# A helical minibinder against a family 13 carbohydrate-binding module

The target was a carbohydrate-binding module family 13 protein from the fungal family Atheliaceae, and the sequence used may represent a single domain of it.

Target sequence: MAEIQSGQTYKITNVKGDTIIDLSGADNKSIIGYEDHNGANQRWTFENNGSGWTIKSAGSGKYIGIEGDANDGTPLIAVDNPYVWDIWPDERDNSHFRIFAPNTSKNFDLSDHGSSTPGTKVQLWDKTPGKGQTWIIGS

Its site was faced by two helices of a 73-residue minibinder.

Starting binder sequence: QRRRSARELLRAMRQRLRAFLKDFRKRLRQLLRRYRRSGRTRRSRRRLIRQIRVLAQDYYEDVMEDFEELMEQ

The predicted pose of the binder on its target:
Amino acid sequence: MAEIQSGQTYKITNVKGDTIIDLSGADNKSIIGYEDHNGANQRWTFENNGSGWTIKSAGSGKYIGIEGDANDGTPLIAVDNPYVWDIWPDERDNSHFRIFAPNTSKNFDLSDHGSSTPGTKVQLWDKTPGKGQTWIIGS
Amino acid sequence: QRRRSARELLRAMRQRLRAFLKDFRKRLRQLLRRYRRSGRTRRSRRRLIRQIRVLAQDYYEDVMEDFEELMEQ
């Protein structure tokens, strides 16, 4: 069973789109799917605080978070203050993960139904059976 | 380990199909809202039709992959 270690740095790969979570260098704010080029802006340090996980950019030191309420289509962005996420193994394939806003059914979703197009925004969206919401978290 | 009965498999497939279709309708509504906001020109209508075709094909492929994997369990 895959396991995330607190304090470790990983890449986060979308199972459907086969792109990785990238903090856009164009605006230093947008969280997108992009081709892996081993950038520090494509590596994320996971820390567990007992109630959930924070996800910090190895490049900028900013965290994956949101502004406002966790709704369908809420974009993920880089924020200064840590946002705490609930991370669970996917029920269908426990080697993959889902990342939820706490106390909601909204999880990380590669937009445009998991498009492999570089620059596709990552958003919150209601949990679906789709692999566009499941992630490989590893080195 | 016990294999699923045909009835159990059909029930699982039906439940998952409903979840896929619910999401398909939600994303379709999102496309339609974008179209309304873009002024409903001939160009934006062509883009909408293309987007719907892509979305529908993509969902069909996802559903088929999901069912094939389900039947392998």

The target's strands contributed K106, D109, Q123, W125 and D126 to the site, and its loops contributed K16, D72, R92, D112, H113, T128, P129, G130, K131 and Q133. Binder helix 1 ran past P129 and W125, while the largely acidic contact face of helix 2 met H113 and the basic residues K16, R92 and K131.

All structures and binding changes described here came from a computational model that scored predicted interfaces, and none was measured. Each variant carried one substitution and was compared with the parent, meaning the best design up to that point.

## The binder's acidic side chains

The first variant changed D to L at position 23, in helix 1, and was expected to be a much weaker binder than the starting design. Binder D23 had formed a hydrogen bond with target W125 and rested against T128. With leucine in its place, the model could not position the binder reliably. Leucine is close to aspartate in size and branching but has no polar atoms in its side chain, so the loss of the hydrogen bond was a plausible cause.

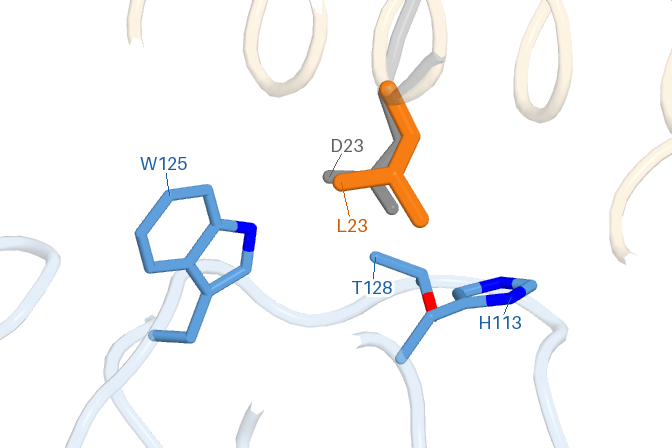
D to L at position 23, laid onto the parent's pose near target H113, W125 and T128, with the old side chain in gray, the new one in orange and target residues in blue. Throughout, dashed lines are the polar contacts of just the one model drawn; the description keeps to bonds found in a majority of the models.

Substituting E to Y at position 65, in helix 2, was predicted to be strongly deleterious. The binder's glutamate had made a salt bridge with target K131, and the tyrosine variant yielded no dependable complex. An aromatic ring can lie against a lysine but cannot balance its charge. Either the missing charge or the added bulk could have been responsible, and E65 was retained.

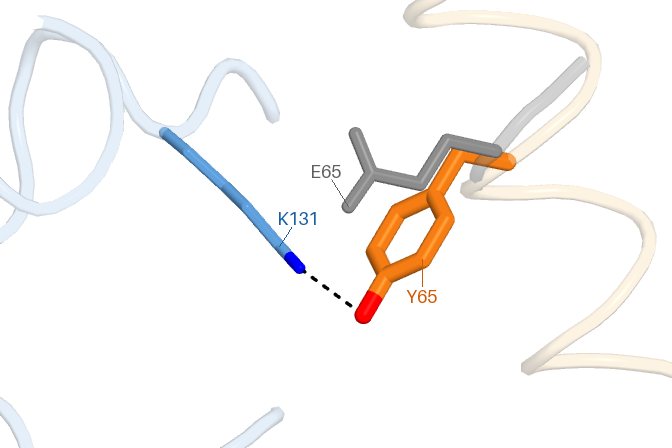
E to Y at position 65, shown with target K131.

With D to S at position 58, also in helix 2, predicted affinity increased. Binder D58 had formed a salt bridge with target K16 and had both touched and hydrogen-bonded to H113. Serine gave up the charge but made hydrogen bonds to both target residues. A small hydroxyl may have satisfied these partners at a lower cost than a carboxylate, which is hard to strip of water, especially with binder D62 already pairing with the same lysine one turn away. This variant became the parent.

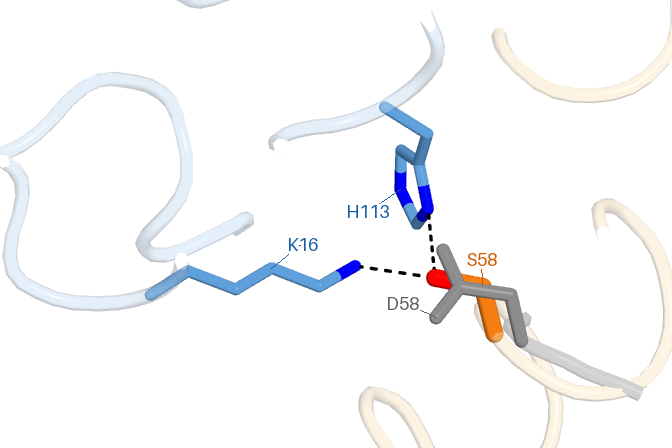
D to S at position 58, shown with target K16 and H113.

Changing D to N at position 62 of the new parent lowered predicted affinity sharply. Binder D62 had lain against target K16 and H113, with a salt bridge to the lysine and a hydrogen bond to the histidine. No trustworthy pose emerged for the asparagine variant. Because the amide nearly preserves the shape of aspartate, the result pointed to the negative charge, which may have mattered all the more once position 58 was neutral.

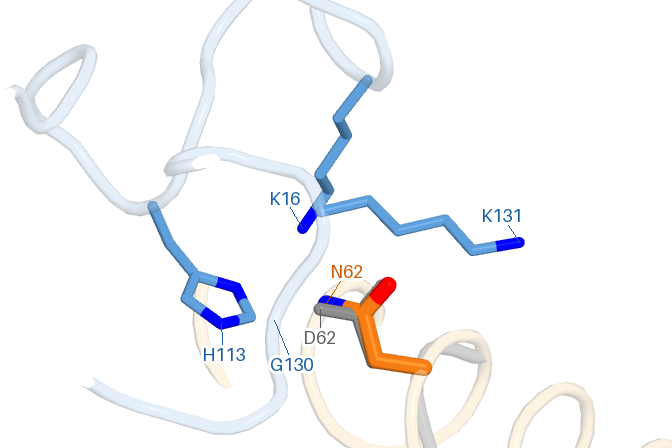
D to N at position 62, laid onto the parent's pose near target K16, H113, G130 and K131.

## Packing against the P129 and H113 loops

The substitution of F to Y at position 20, in helix 1, was predicted to be beneficial. Tyrosine lay against target P129 just as phenylalanine had, and binder R16 gained a contact with the same proline. Aromatic rings suit proline because their flat faces can stack on its ring. The added hydroxyl had no identified partner, so the contacts explained the gain only in part, perhaps through a snugger fit of the helix against this loop. Y20 was carried forward alongside S58.

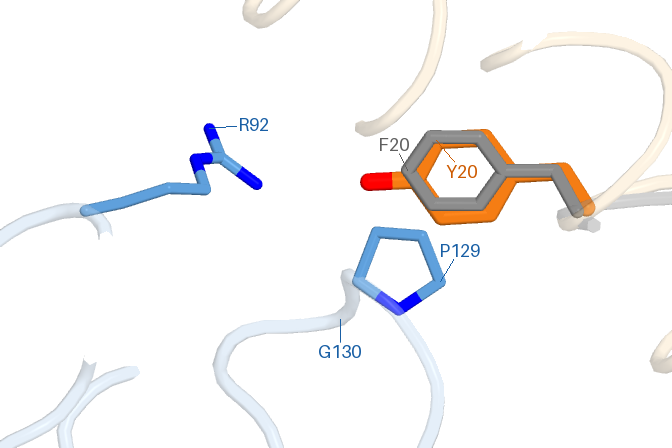
F to Y at position 20, shown with target R92, P129 and G130.

A variant with L to Y at position 55, in helix 2, was expected to be a far weaker binder. The binder's leucine had made a packing contact with target H113, whereas the tyrosine variant could not be placed with confidence. Although tyrosine can stack with histidine, its long, rigid side chain and polar tip may have fitted poorly in the space that leucine occupied. The parent kept L55.

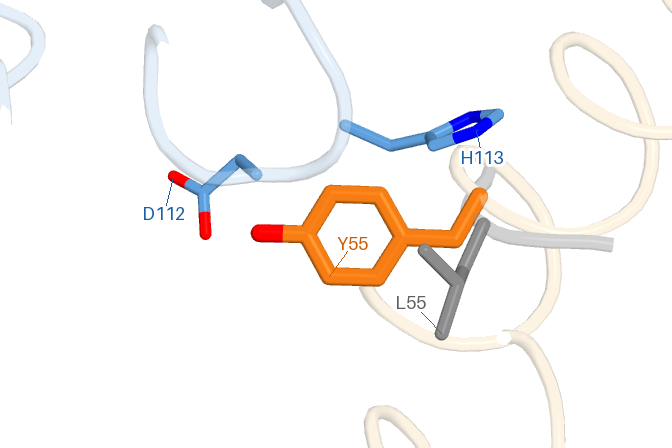
L to Y at position 55, laid onto the parent's pose near target D112 and H113.

Predicted affinity decreased with Y to D at position 20. Binder Y20 had covered target P129, but the aspartate made no persistent contact with the target, and the neighboring binder residue A19 also lost touch with the proline. A short, charged side chain offers little surface to a nonpolar ring. Taken with the phenylalanine and tyrosine results, this suggested that an aromatic group at position 20 helped seat this stretch of helix 1.

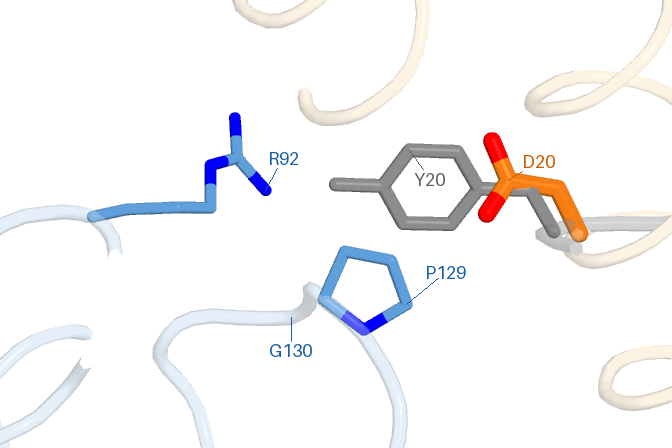
Y to D at position 20, shown with target R92, P129 and G130.

Replacing R with A at position 16, in helix 1, was predicted to be deleterious. Binder R16 had rested against target R92 and P129, despite bringing its positive charge close to that of R92. Alanine removed the potential repulsion but no longer reached the target in any consistent way. The packing of the long arginine side chain apparently outweighed the cost of the like charges, and R16 stayed.

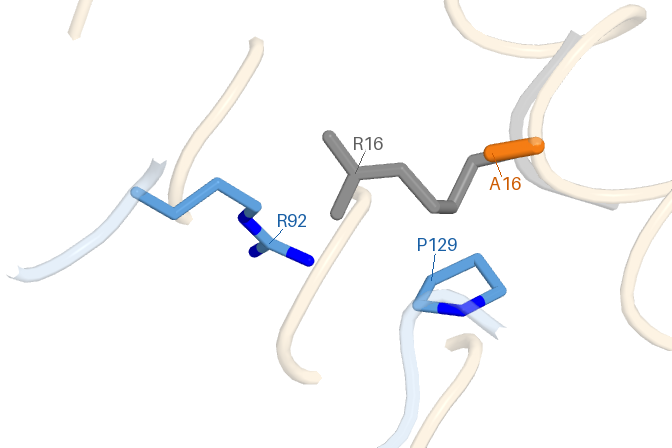
R to A at position 16 of the binder, shown with target R92 and P129.

## Around target H113 and W125

The substitution of D to N at position 62 was made again, now in the parent containing both S58 and Y20, and was again predicted to be strongly deleterious. This time there was a pose to inspect. Binder N62 made a hydrogen bond to target K16 in place of the salt bridge and lost the aspartate's contacts with H113.

The changes spread beyond the substituted residue. Binder R27 no longer touched target H113, binder S58 lost its hydrogen bond to that histidine, and a salt bridge between binder R34 and target D112 disappeared. Binder E65 gained some packing against target K131, evidently too little to compensate. The charge at position 62 thus seemed to help hold both helices against this loop.

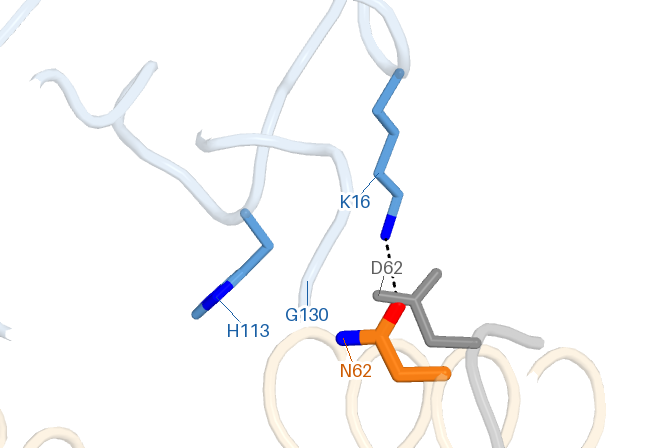
D to N at position 62, shown with target K16, H113 and G130.

The variant with Y to V at position 59, in helix 2, was expected to be a stronger binder. The much smaller valine still touched target H113, as the tyrosine had. Elsewhere, binder D66 gained packing against target R92, while binder R16 lost its contact with P129 and binder D62 lost its hydrogen bond to H113. This mixed exchange did not clearly account for the improvement, although a compact side chain may have let helix 2 settle more comfortably. The new parent carried Y20, S58 and V59.

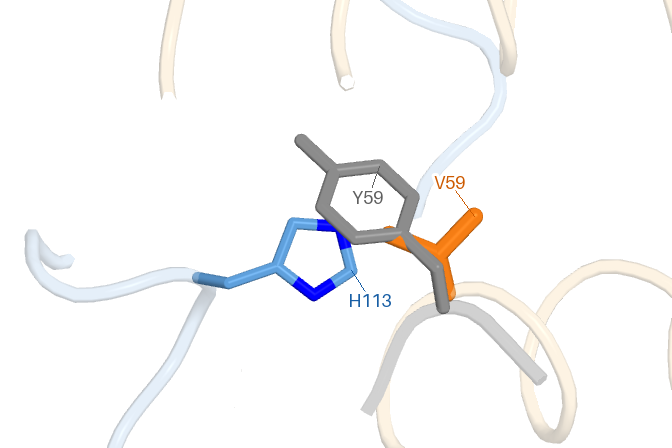
Y to V at position 59, shown with target H113.

Predicted affinity fell steeply with K to Y at position 26, in helix 1. Binder K26 had lain along target W125 and formed salt bridges with D72 and D126, although it also came near the like charge of target K106. The model found no convincing arrangement for the tyrosine variant. Lysine probably suited this spot because it combines a flexible hydrocarbon stem for the tryptophan with a positive tip for the aspartates, and tyrosine could not supply that charge.

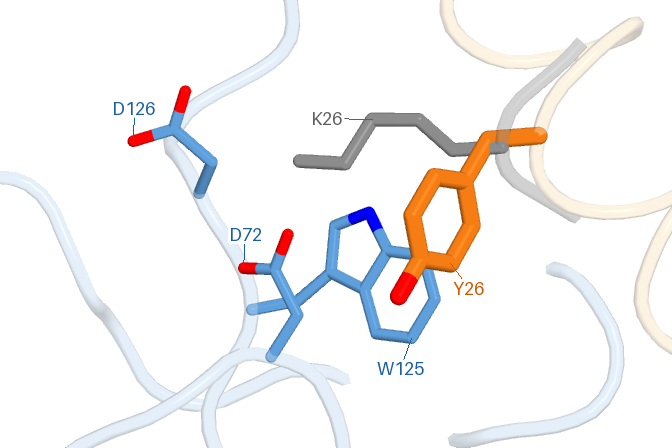
K to Y at position 26, laid out with target D72, W125 and D126.

Next door, R to K at position 27 was expected to give a weaker binder. Binder R27 had formed a salt bridge with target D109 while lying against H113 and W125, and lysine kept only the tryptophan contact. Binder K26 gained packing on target D72, but binder R34 lost its salt bridge to D112, and binder S58 and V59 lost their hydrogen bond and packing, respectively, with H113. Positive charge alone therefore seemed insufficient. The longer reach and flat guanidinium group of arginine probably allowed it to engage the aspartate and the rings together.

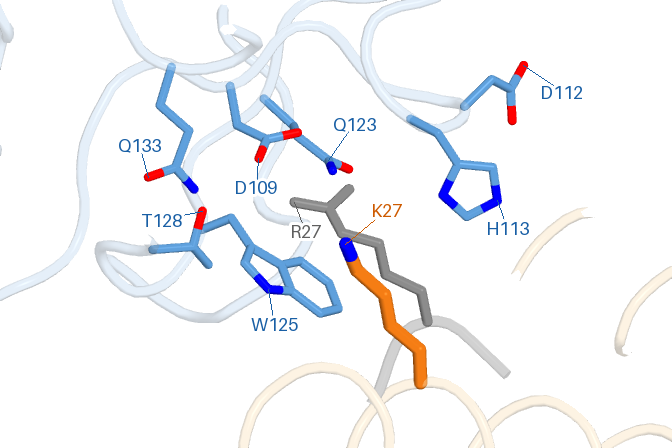
R to K at position 27, shown with target D109, D112, H113, Q123, W125, T128 and Q133.

Changing S to T at position 58 produced a large decrease in predicted affinity. In this parent, binder S58 touched target H113 and made hydrogen bonds to it and to K16. Threonine kept the packing but not the hydrogen bonds, and the contacts of binder R34 with target D112 and binder V59 with H113 were also lost. Its extra methyl group may have turned the hydroxyl away from its partners. Since both aspartate and serine had reached those partners, the position appeared to favor a polar side chain without branching at the beta carbon.

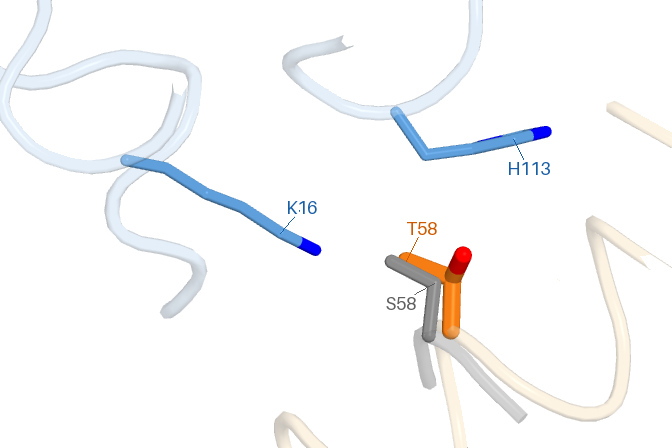
S to T at position 58, shown with target K16 and H113.

The substitution of L to F at position 55 was predicted to be deleterious. The binder's phenylalanine lay against target H113 as leucine had, so the contacts gave no clear reason for the decline. Together with the larger penalty for tyrosine in an earlier parent, it hinted that an aromatic ring fitted less well here and that a polar tip added to the difficulty.

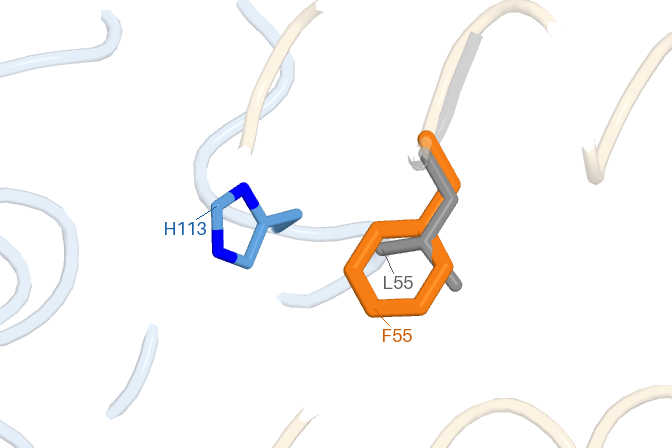
L to F at position 55, shown with target H113.

With L to K at position 55, the variant was expected to be a much weaker binder. Where binder L55 had rested on target H113, the lysine variant gave no reliable pose to examine. A charged, flexible side chain was presumably a poor replacement for a compact nonpolar one. The results with tyrosine, phenylalanine and lysine were all consistent with a preference for a medium-sized aliphatic residue, and L55 remained.

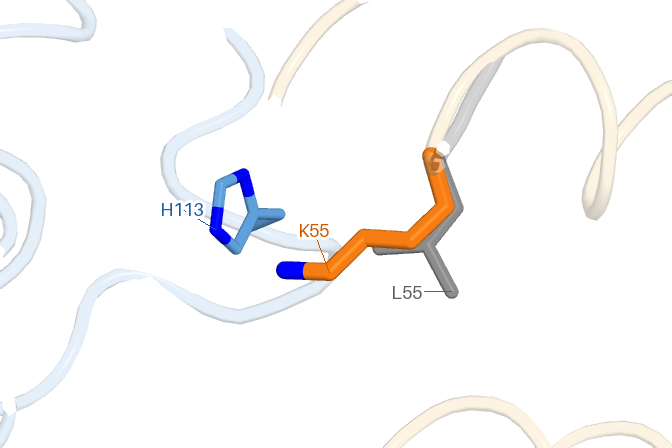
L to K at position 55, laid onto the parent's pose near target H113.

## Carboxylates facing the target's lysines and tryptophan

Predicted affinity decreased with E to S at position 69, near the end of helix 2. Binder E69 had formed salt bridges with target R92 and K131, whereas serine made no lasting contact with the target. A new backbone hydrogen bond between binder S58 and target K16 did not make up the difference. Serine had suited position 58, where it could still reach its partners, but position 69 seemed to need the length and charge of glutamate.

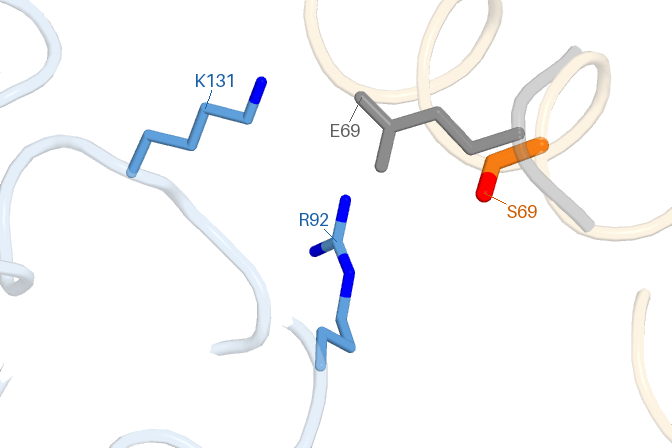
E to S at position 69, shown with target R92 and K131.

A variant carrying D to I at position 23 was expected to be a far weaker binder. Binder D23 had retained its hydrogen bond to target W125 and its contact with T128, and the isoleucine variant had no well-defined placement on the target. Leucine and isoleucine differ in shape, yet both carried a large predicted penalty. Their shared inability to accept a side-chain hydrogen bond was the simplest explanation.

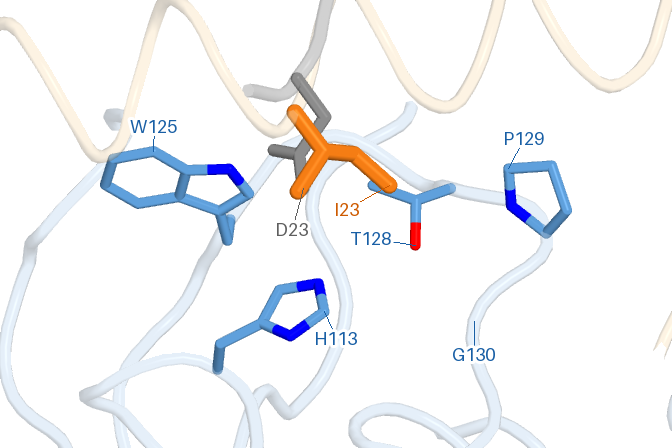
D to I at position 23, laid onto the parent's pose near target H113, W125, T128, P129 and G130.

The substitution of D to Y at position 62 was predicted to be highly deleterious. In this parent, binder D62 engaged the target through its salt bridge with K16, and with tyrosine the model did not settle on a credible complex. The ring may have caused crowding, but the similarly large penalty for asparagine suggested that removing the charge was damaging enough by itself.

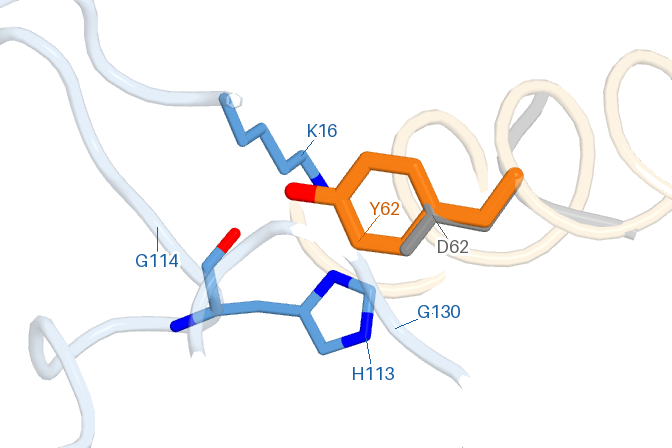
D to Y at position 62, laid onto the parent's pose near target K16, H113, G114 and G130.

## The whole interface

The best design overall combined F to Y at position 20, D to S at position 58 and Y to V at position 59. It was expected to be a much stronger binder than the starting design, and its interface was modelled with confidence.

Final binder sequence: QRRRSARELLRAMRQRLRAYLKDFRKRLRQLLRRYRRSGRTRRSRRRLIRQIRVLAQSVYEDVMEDFEELMEQ

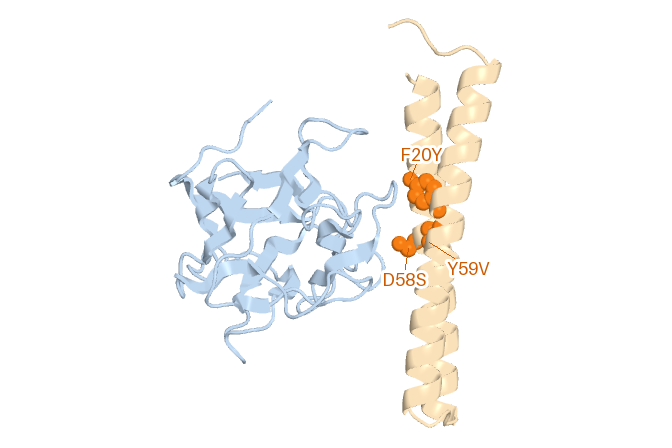
The whole final complex, with the target in pale blue, the binder in pale orange and the side chains that differ from the start as orange spheres.

On helix 1, the predictions favored an aromatic residue at position 20 against target P129, with tyrosine ahead of phenylalanine, and a long arginine at position 16 near R92. Around target W125, they favored aspartate at 23 for its hydrogen bond, lysine at 26 to pair with D72 and D126, and arginine at 27 to join D109 with the H113 and W125 rings. Binder A19, Q30 and R34 also contacted the target but were never varied.

On helix 2, the predictions favored compact side chains around target H113: leucine at 55, serine at 58 and valine at 59. Beyond these, they favored negative charge, with aspartate at 62 facing target K16, glutamate at 65 facing K131, and glutamate at 69 between R92 and K131. Binder D66, also untested, paired with target R92.

The changes to avoid, by the same predictions, were nonpolar residues at 23, neutral replacements at 26, 62, 65 and 69, aromatic residues or lysine at 55, and short side chains at 16 and 20. Even conservative exchanges, namely R to K at 27, S to T at 58 and D to N at 62, were disfavored, which suggested that this target asked for precise side-chain geometry as well as complementary charge.